A phenylalanine flanked by leucine, isoleucine and methionine side chains marked the binding site on the target, a pectinesterase inhibitor domain-containing protein from Mesangiospermae. An 84-residue minibinder was altered one residue at a time against this helical surface, with each change made on the best design so far, termed the template. All structures and effects described here came from computational prediction of the interface, and none was confirmed by experiment.

Target sequence: MSANASLEELGVIAVELALSNATYINWYISNKLLQEKGFDPYAKACLKDCHELYSDAIPELKDVLDDFKDKDYYKANIELSAAMEASTTCEDGYKERKGEVSPLAKEDNNFFQLCAIALAFTNMLH

Starting binder sequence: MDLEGLKAFLEAMKGDPPPEEMDPEELKEIAREYFEDLDDEEEEEEVEVAVSAVRAIGAAASDEELWRGLVSNFAEAVEAKLEQ

Computed backbone of the complex, before any changes:
């Protein structure tokens, strides 16, 4: 097996990990966090924004997997970078208001790091 | 990719500090132990890829706890592929 074929295989594994993680976070927001009482209206609005961001990231990551199949690592790189922004944009919402504490800090950081791993593989391939 | 070799290598690396501070040649030497069943050309290619993967995970990790978690997650994903 060539080095590029092996790198692609590992890249696919990394993207599938990120997709699994985004899917979990999306479920966690909708089924646990949004069902909780006690969040102020601003925090609840941030949660809804984060839910939408991760909802959008899921099909983007599925598109990345399709790009790997087409050997279009340039496009995969762009789409993966876009999906990665779900975590940073989610956290930025909480940072805009002094005194707000993100309930997703660990999840957003983990998703960001998993995307960074996948992104490294696309860079090695194109 | 020899996914069995890669999984064994990832499991071995969990006990070590993140590889970013490790000599690249030393890391290759460690990796070779897990790909010994391959011929010389295949071994070198698989070792290079395995080292690249471990370095990518190490670069993503901000501390040793995150490194261990990311390596574990990646090793579990590799195991899942082996079971398919």
């Amino acid at each position: 097996m060539s080095a590029n074929a092996s790198l692609e295989e590992l890249g696919v594994i990394a993207v599938e990990l990120a997709l699994s993680n985004a899917t979990y976070i999306n479920w966690y927001i909708s089924n646990k966090l949004l069902q909780e009482k006690g969040f102020d209206p601003y925090a609840k609005a941030c949660l809804k924004d984060c839910h939408e961001l991760y909802s959008d990231a899921i099909p983007e990551l599925k598109d990345v997997l399709d790009d790997f199949k087409d050997k279009d690592y340039y496009k995969a790189n762009i789409e993966l970078s876009a999906a990665m922004e779900a975590s940073t944009t989610c956290e930025d919402g909480y940072k805009e208001r002094k005194g707000e504490v993100s309930p997703l800090a660990k999840e957003d950081n983990n998703f960001f790091q998993l995307c960074a791993i996948a992104l490294a593989f696309t860079n090695m391939l194109h | 990719m020899d996914l069995e070799g890669l999984k064994a290598f990832l499991e071995a690396m969990k006990g070590d500090p993140p590889p970013e501070e490790m000599d690249p040649e030393e890391l290759k030497e460690i990796a070779r132990e897990y790909f010994e069943d391959l011929d010389d050309e295949e071994e070198e290619e698989e070792v290079e890829v395995a080292v690249s993967a471990v370095r990518a995970i190490g670069a993503a990790a901000s501390d040793e706890e995150l490194w261990r978690g990311l390596v574990s997650n990646f090793a579990e994903a590799v195991e899942a592929k082996l079971e398919q």

In the starting model, binder helices 3 and 4 covered a nonpolar patch that included target L10, I13, L17, L114, I117, F121 and M124. Around it, binder E46 formed a hydrogen bond to target S6, the backbone of binder M1 formed another to target E9, and binder K81 made a salt bridge with target E16.

In round 1, A77W in binder helix 4 was strongly disfavored by the calculation. The alanine had rested against target L17, and the tryptophan reached target L114 and I117 as well, but the hydrogen bonds to target S6 and E9 were lost. The large ring may have shifted the binder away from its original seating.

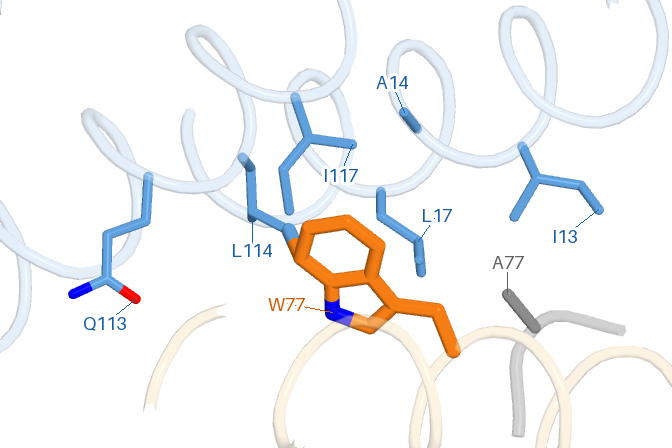
Binder change A77W, with the old side chain in gray, the new one in orange and target residues, including L17, L114 and I117, in blue. These views use one predicted model apiece and draw its polar contacts as dashes; some don't hold up in repeat predictions, and the text doesn't count them.

Round 2 introduced L6Q in helix 1, and predicted affinity fell sharply. The leucine had packed against target L10, which the glutamine only grazed. Binder E45 gained a contact with target S2, but the bonds to target S6 and E9 again disappeared. A polar amide was probably a poor substitute in these nonpolar surroundings.

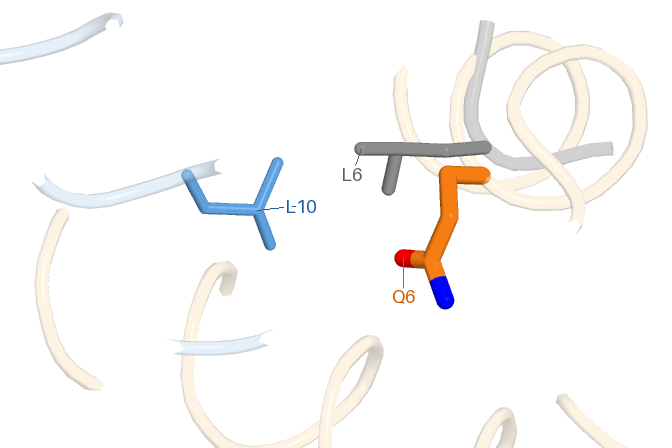
Binder change L6Q beside target L10.

With A77L in round 3, predicted affinity was much lower. The leucine kept the contact with target L17 and added target I13, while the same hydrogen bonds broke. As with tryptophan, extra nonpolar contact apparently failed to repay the cost of fitting a larger side chain between the helices.

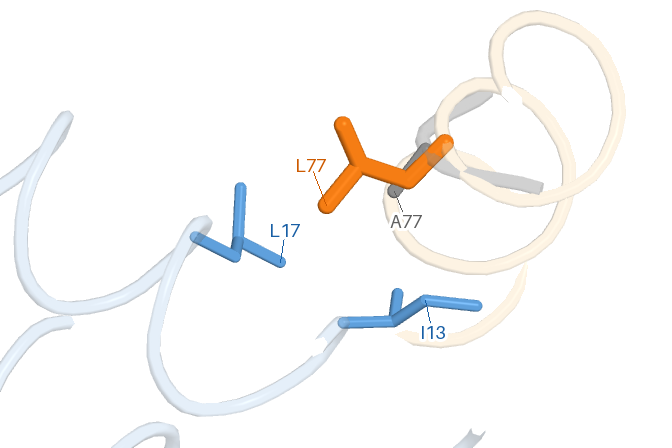
Binder change A77L with target I13 and L17.

Round 4 tested A53K in helix 3, which the calculation strongly disfavored. The alanine had sat against target F121, whereas the lysine variant could not be placed reliably on the target. Its contacts were therefore unknown, although a long, charged side chain would be expected to fit poorly where a methyl group had met an aromatic ring.

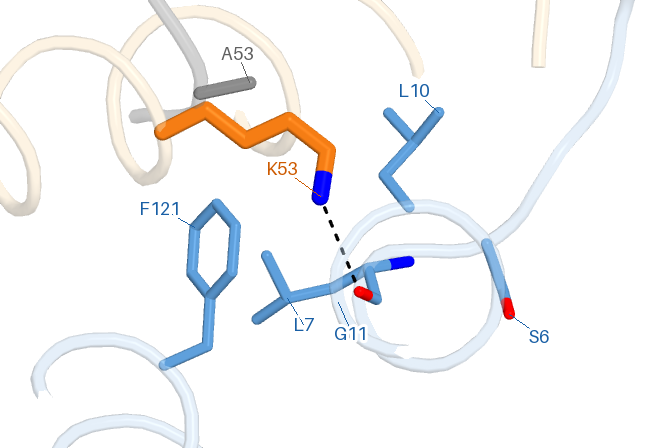
Binder change A53K and nearby target residues, including L7, L10 and F121.

In round 5, L3N in helix 1 lowered predicted affinity greatly. The leucine had only brushed target E9, L10 and I13, and the asparagine made no persistent contact. Binder A56 and F74 gained contacts, but binder L6 left target L10 and the bonds to target S6 and E9 were lost. The leucine may thus have helped to position the binder's N-terminal segment.

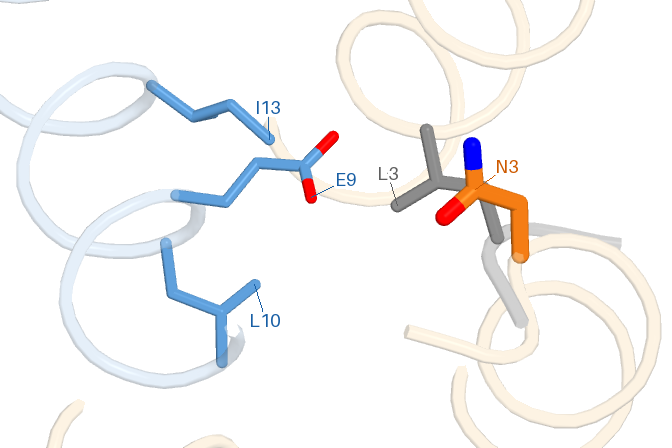
Binder change L3N with target E9, L10 and I13.

M1Y, in the binder's N-terminal loop, was heavily disfavored in round 6. The methionine had lain against target S6 and L10 while its backbone bonded to target E9. With tyrosine, no dependable binding arrangement emerged, possibly because a rigid ring could not follow the path of the flexible methionine.

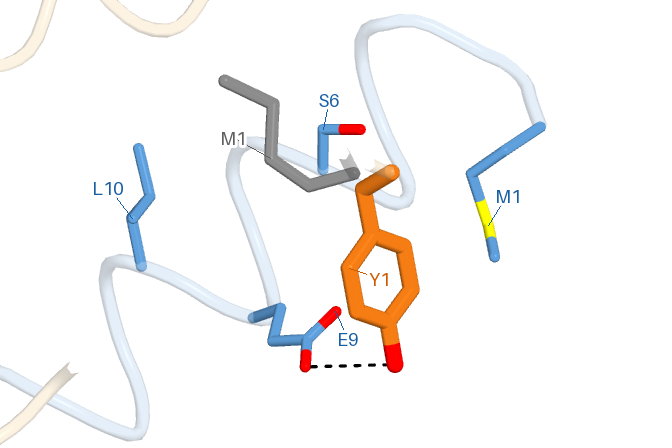
Binder change M1Y with the target's M1, S6, E9 and L10.

Round 7 introduced A77G, and predicted affinity rose. The glycine only skimmed target I13 and L17, but binder F74 now packed against L17, and binder A60 reached target Q113. Contacts of binder M1 with target L10 and of binder L66 with target Q113 were given up. Taken with the tryptophan and leucine results, this suggested that less bulk at position 77 let helix 4 settle more favorably. The A77G design became the template.

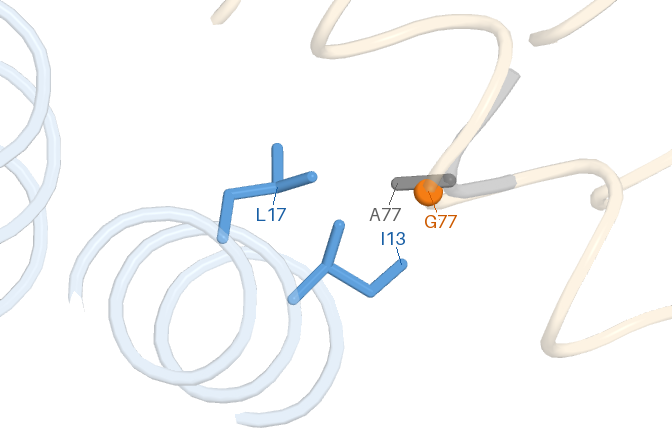
Binder change A77G with target I13 and L17.

In round 8, E46K in helix 3 gave a lower predicted affinity than the new template. The glutamate's hydrogen bond to target S6 was lost, the lysine found no lasting partner, and binder F74 withdrew from target L17. Reversing the charge may have been unfavorable near the start of the target's first helix, where acidic groups are generally better accommodated.

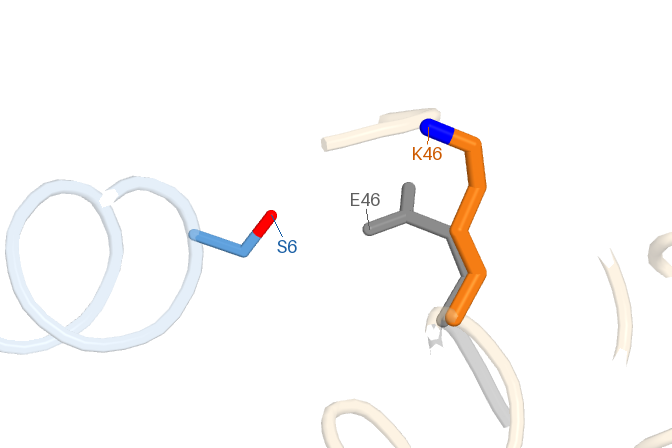
Binder change E46K beside target S6.

Round 9 tested V78Y in helix 4, and the calculation strongly disfavored it. The valine had made only glancing contact with target I13, yet the tyrosine variant yielded no reliable complex. There may have been too little room for an aromatic ring, either at the interface or within the binder.

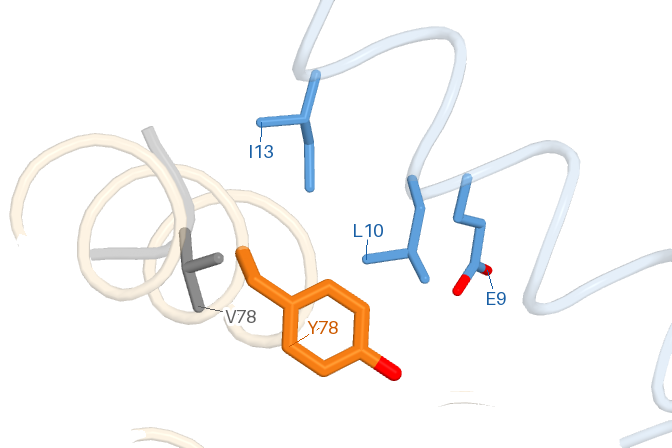
Binder change V78Y with target E9, L10 and I13.

With L3K in round 10, predicted affinity fell. In this template the leucine packed against target E9, and the lysine formed a salt bridge with that residue instead. Despite added packing by binder M1 and A56, binder L6 lost target L10 and the hydrogen bonds to target S6 and E9 broke. The same losses had accompanied asparagine, suggesting that a charge pair could not replace the leucine's nonpolar support.

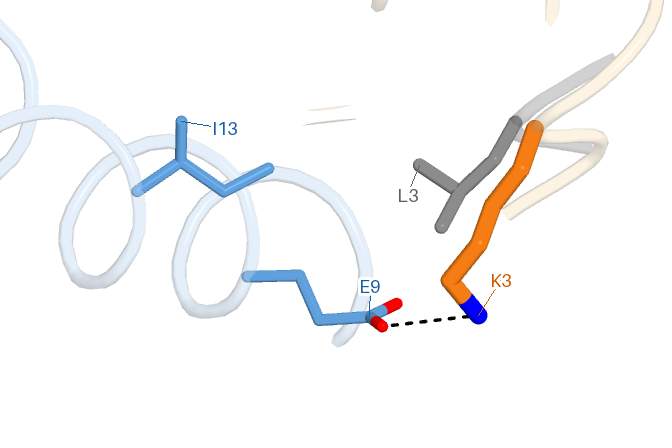
Binder change L3K with target E9 and I13.

Round 11 repeated M1Y, now alongside G77, and predicted affinity was far lower. The tyrosine lay against target S6 as the methionine had, but its backbone no longer bonded to target E9, and binder E46 released S6. The ring appeared to disturb this edge of the interface.

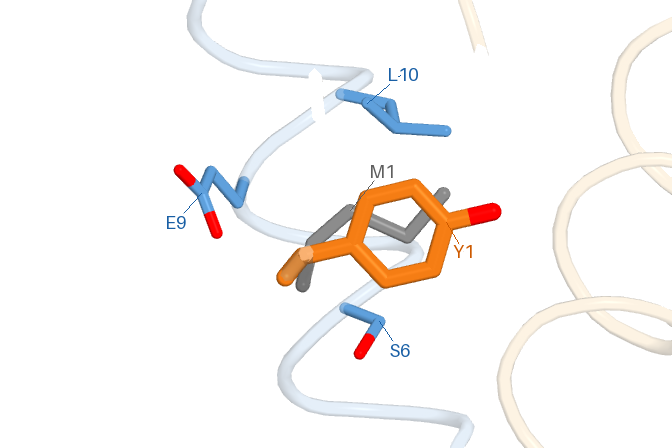
Binder change M1Y with target S6, E9 and L10.

In round 12, E46L caused a steep fall in predicted affinity. The leucine side chain could not hydrogen-bond to target S6 and scarcely reached it. A new bond from binder N73 to target N110 did not compensate, and position 46 seemed ill suited to a nonpolar group.

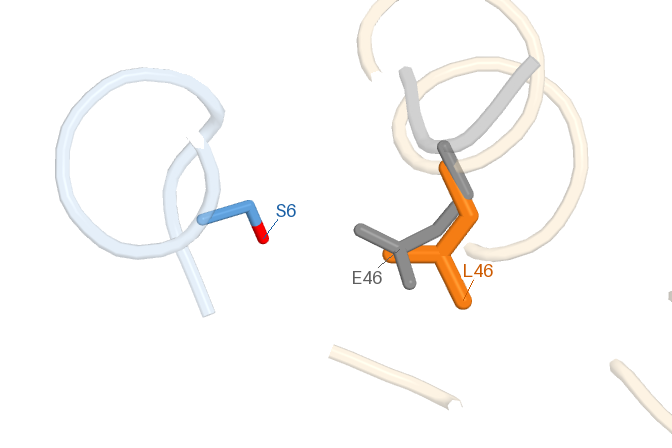
Binder change E46L beside target S6.

E46D, in round 13, left predicted affinity essentially unchanged, and the template was retained. The shorter aspartate also lost the bond to target S6, and binder A53 lost its packing against target F121. The bond itself was therefore apparently dispensable. Across lysine, leucine and aspartate, retention of the negative charge better explained the outcomes.

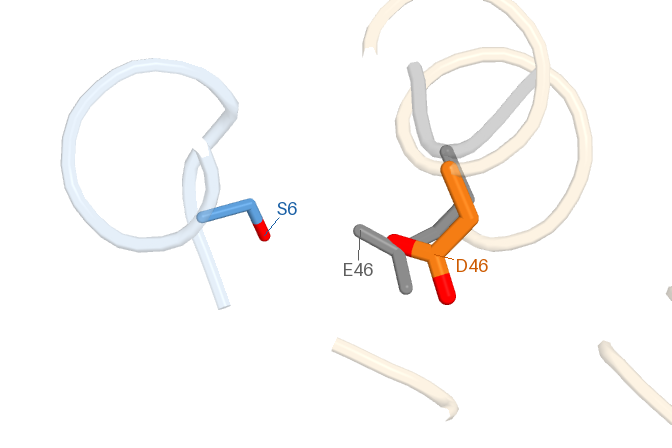
Binder change E46D beside target S6.

Round 14 introduced E29A in helix 2, which was neither favored nor disfavored. Neither residue engaged the target, and a regained contact between binder M1 and target L10 brought no evident benefit. The change was not carried forward.

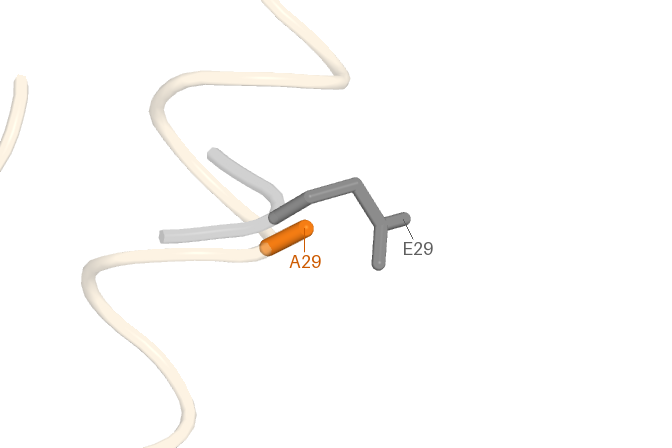
Binder change E29A, with no target residue near enough to be drawn.

With N73Q in helix 4, tested in round 15, predicted affinity was higher. The asparagine had been at the limit of contact with target L17, N110 and L114, whereas the glutamine hydrogen-bonded to target N21 and N110. Its additional methylene probably brought the amide within reach of these polar partners beside the nonpolar patch. Although binder L6 no longer packed against target L10, the change joined A77G in the template.

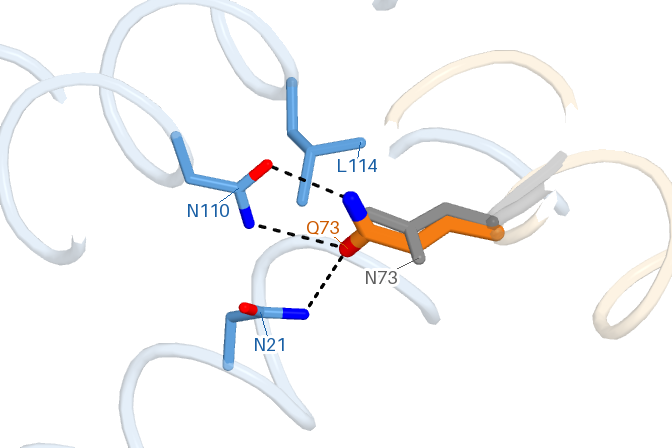
Binder change N73Q with target N21, N110 and L114.

Round 16 applied V78Y to this template, and it was again strongly disfavored. The valine had still only grazed target I13, and the tyrosine variant once more lacked a trustworthy placement, so the contacts offered no direct explanation.

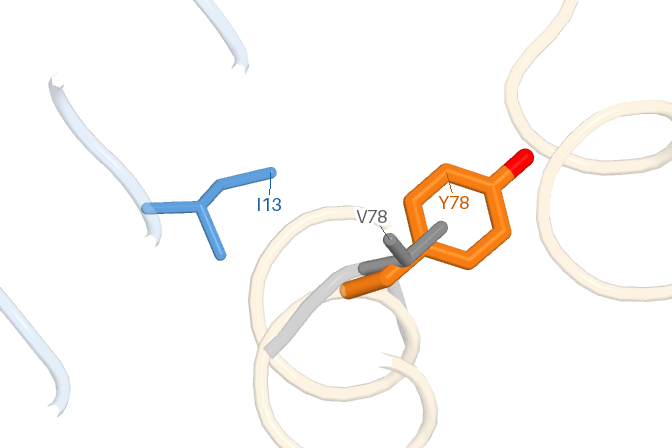
Binder change V78Y beside target I13.

The best design overall carried A77G and N73Q. Its interface was modelled with confidence, and its predicted affinity was far higher than that of the starting binder.

Final binder sequence: MDLEGLKAFLEAMKGDPPPEEMDPEELKEIAREYFEDLDDEEEEEEVEVAVSAVRAIGAAASDEELWRGLVSQFAEGVEAKLEQ

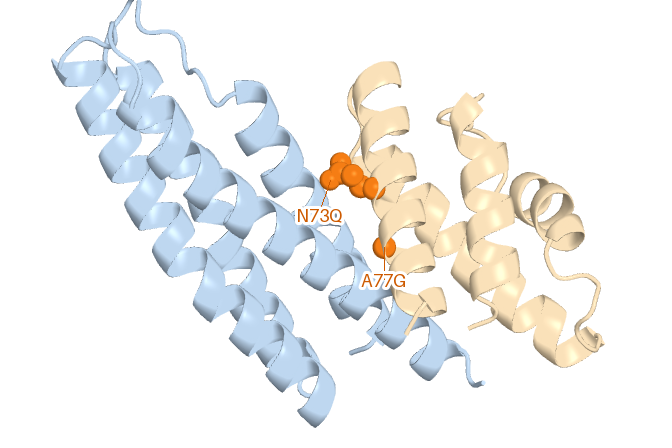
The final complex, with the target in pale blue, the binder in pale orange and the changes A77G and N73Q as orange spheres.

Overall, the predictions favored a binder that covered the target's hydrophobic patch with closely fitting, mostly nonpolar side chains. From binder helix 3, V49 met target A3, S6, L7 and L10, the small S52 and A53 met target M124 and F121, respectively, and I57 and A60 met target I117. From helix 4, L70 lay against target Q113, L114 and I117, and F74 against target I13, A14, L17 and I117. At the rim, binder E65 and K81 formed salt bridges with target K106 and E16. Of these binder positions only 53 was varied, so the roles of the others rested on modelled contacts alone.

Among the residues tested, the calculation favored glycine at binder position 77, a glutamine long enough to reach target N21 and N110 at position 73, and an acidic residue at 46. It also favored keeping methionine at position 1 and leucine at 3 and 6. It disfavored added bulk at 77, tyrosine at 1 or 78, lysine at 53, polar replacements at 3 or 6, and loss of the negative charge at 46, even where the substitution created new contacts of its own.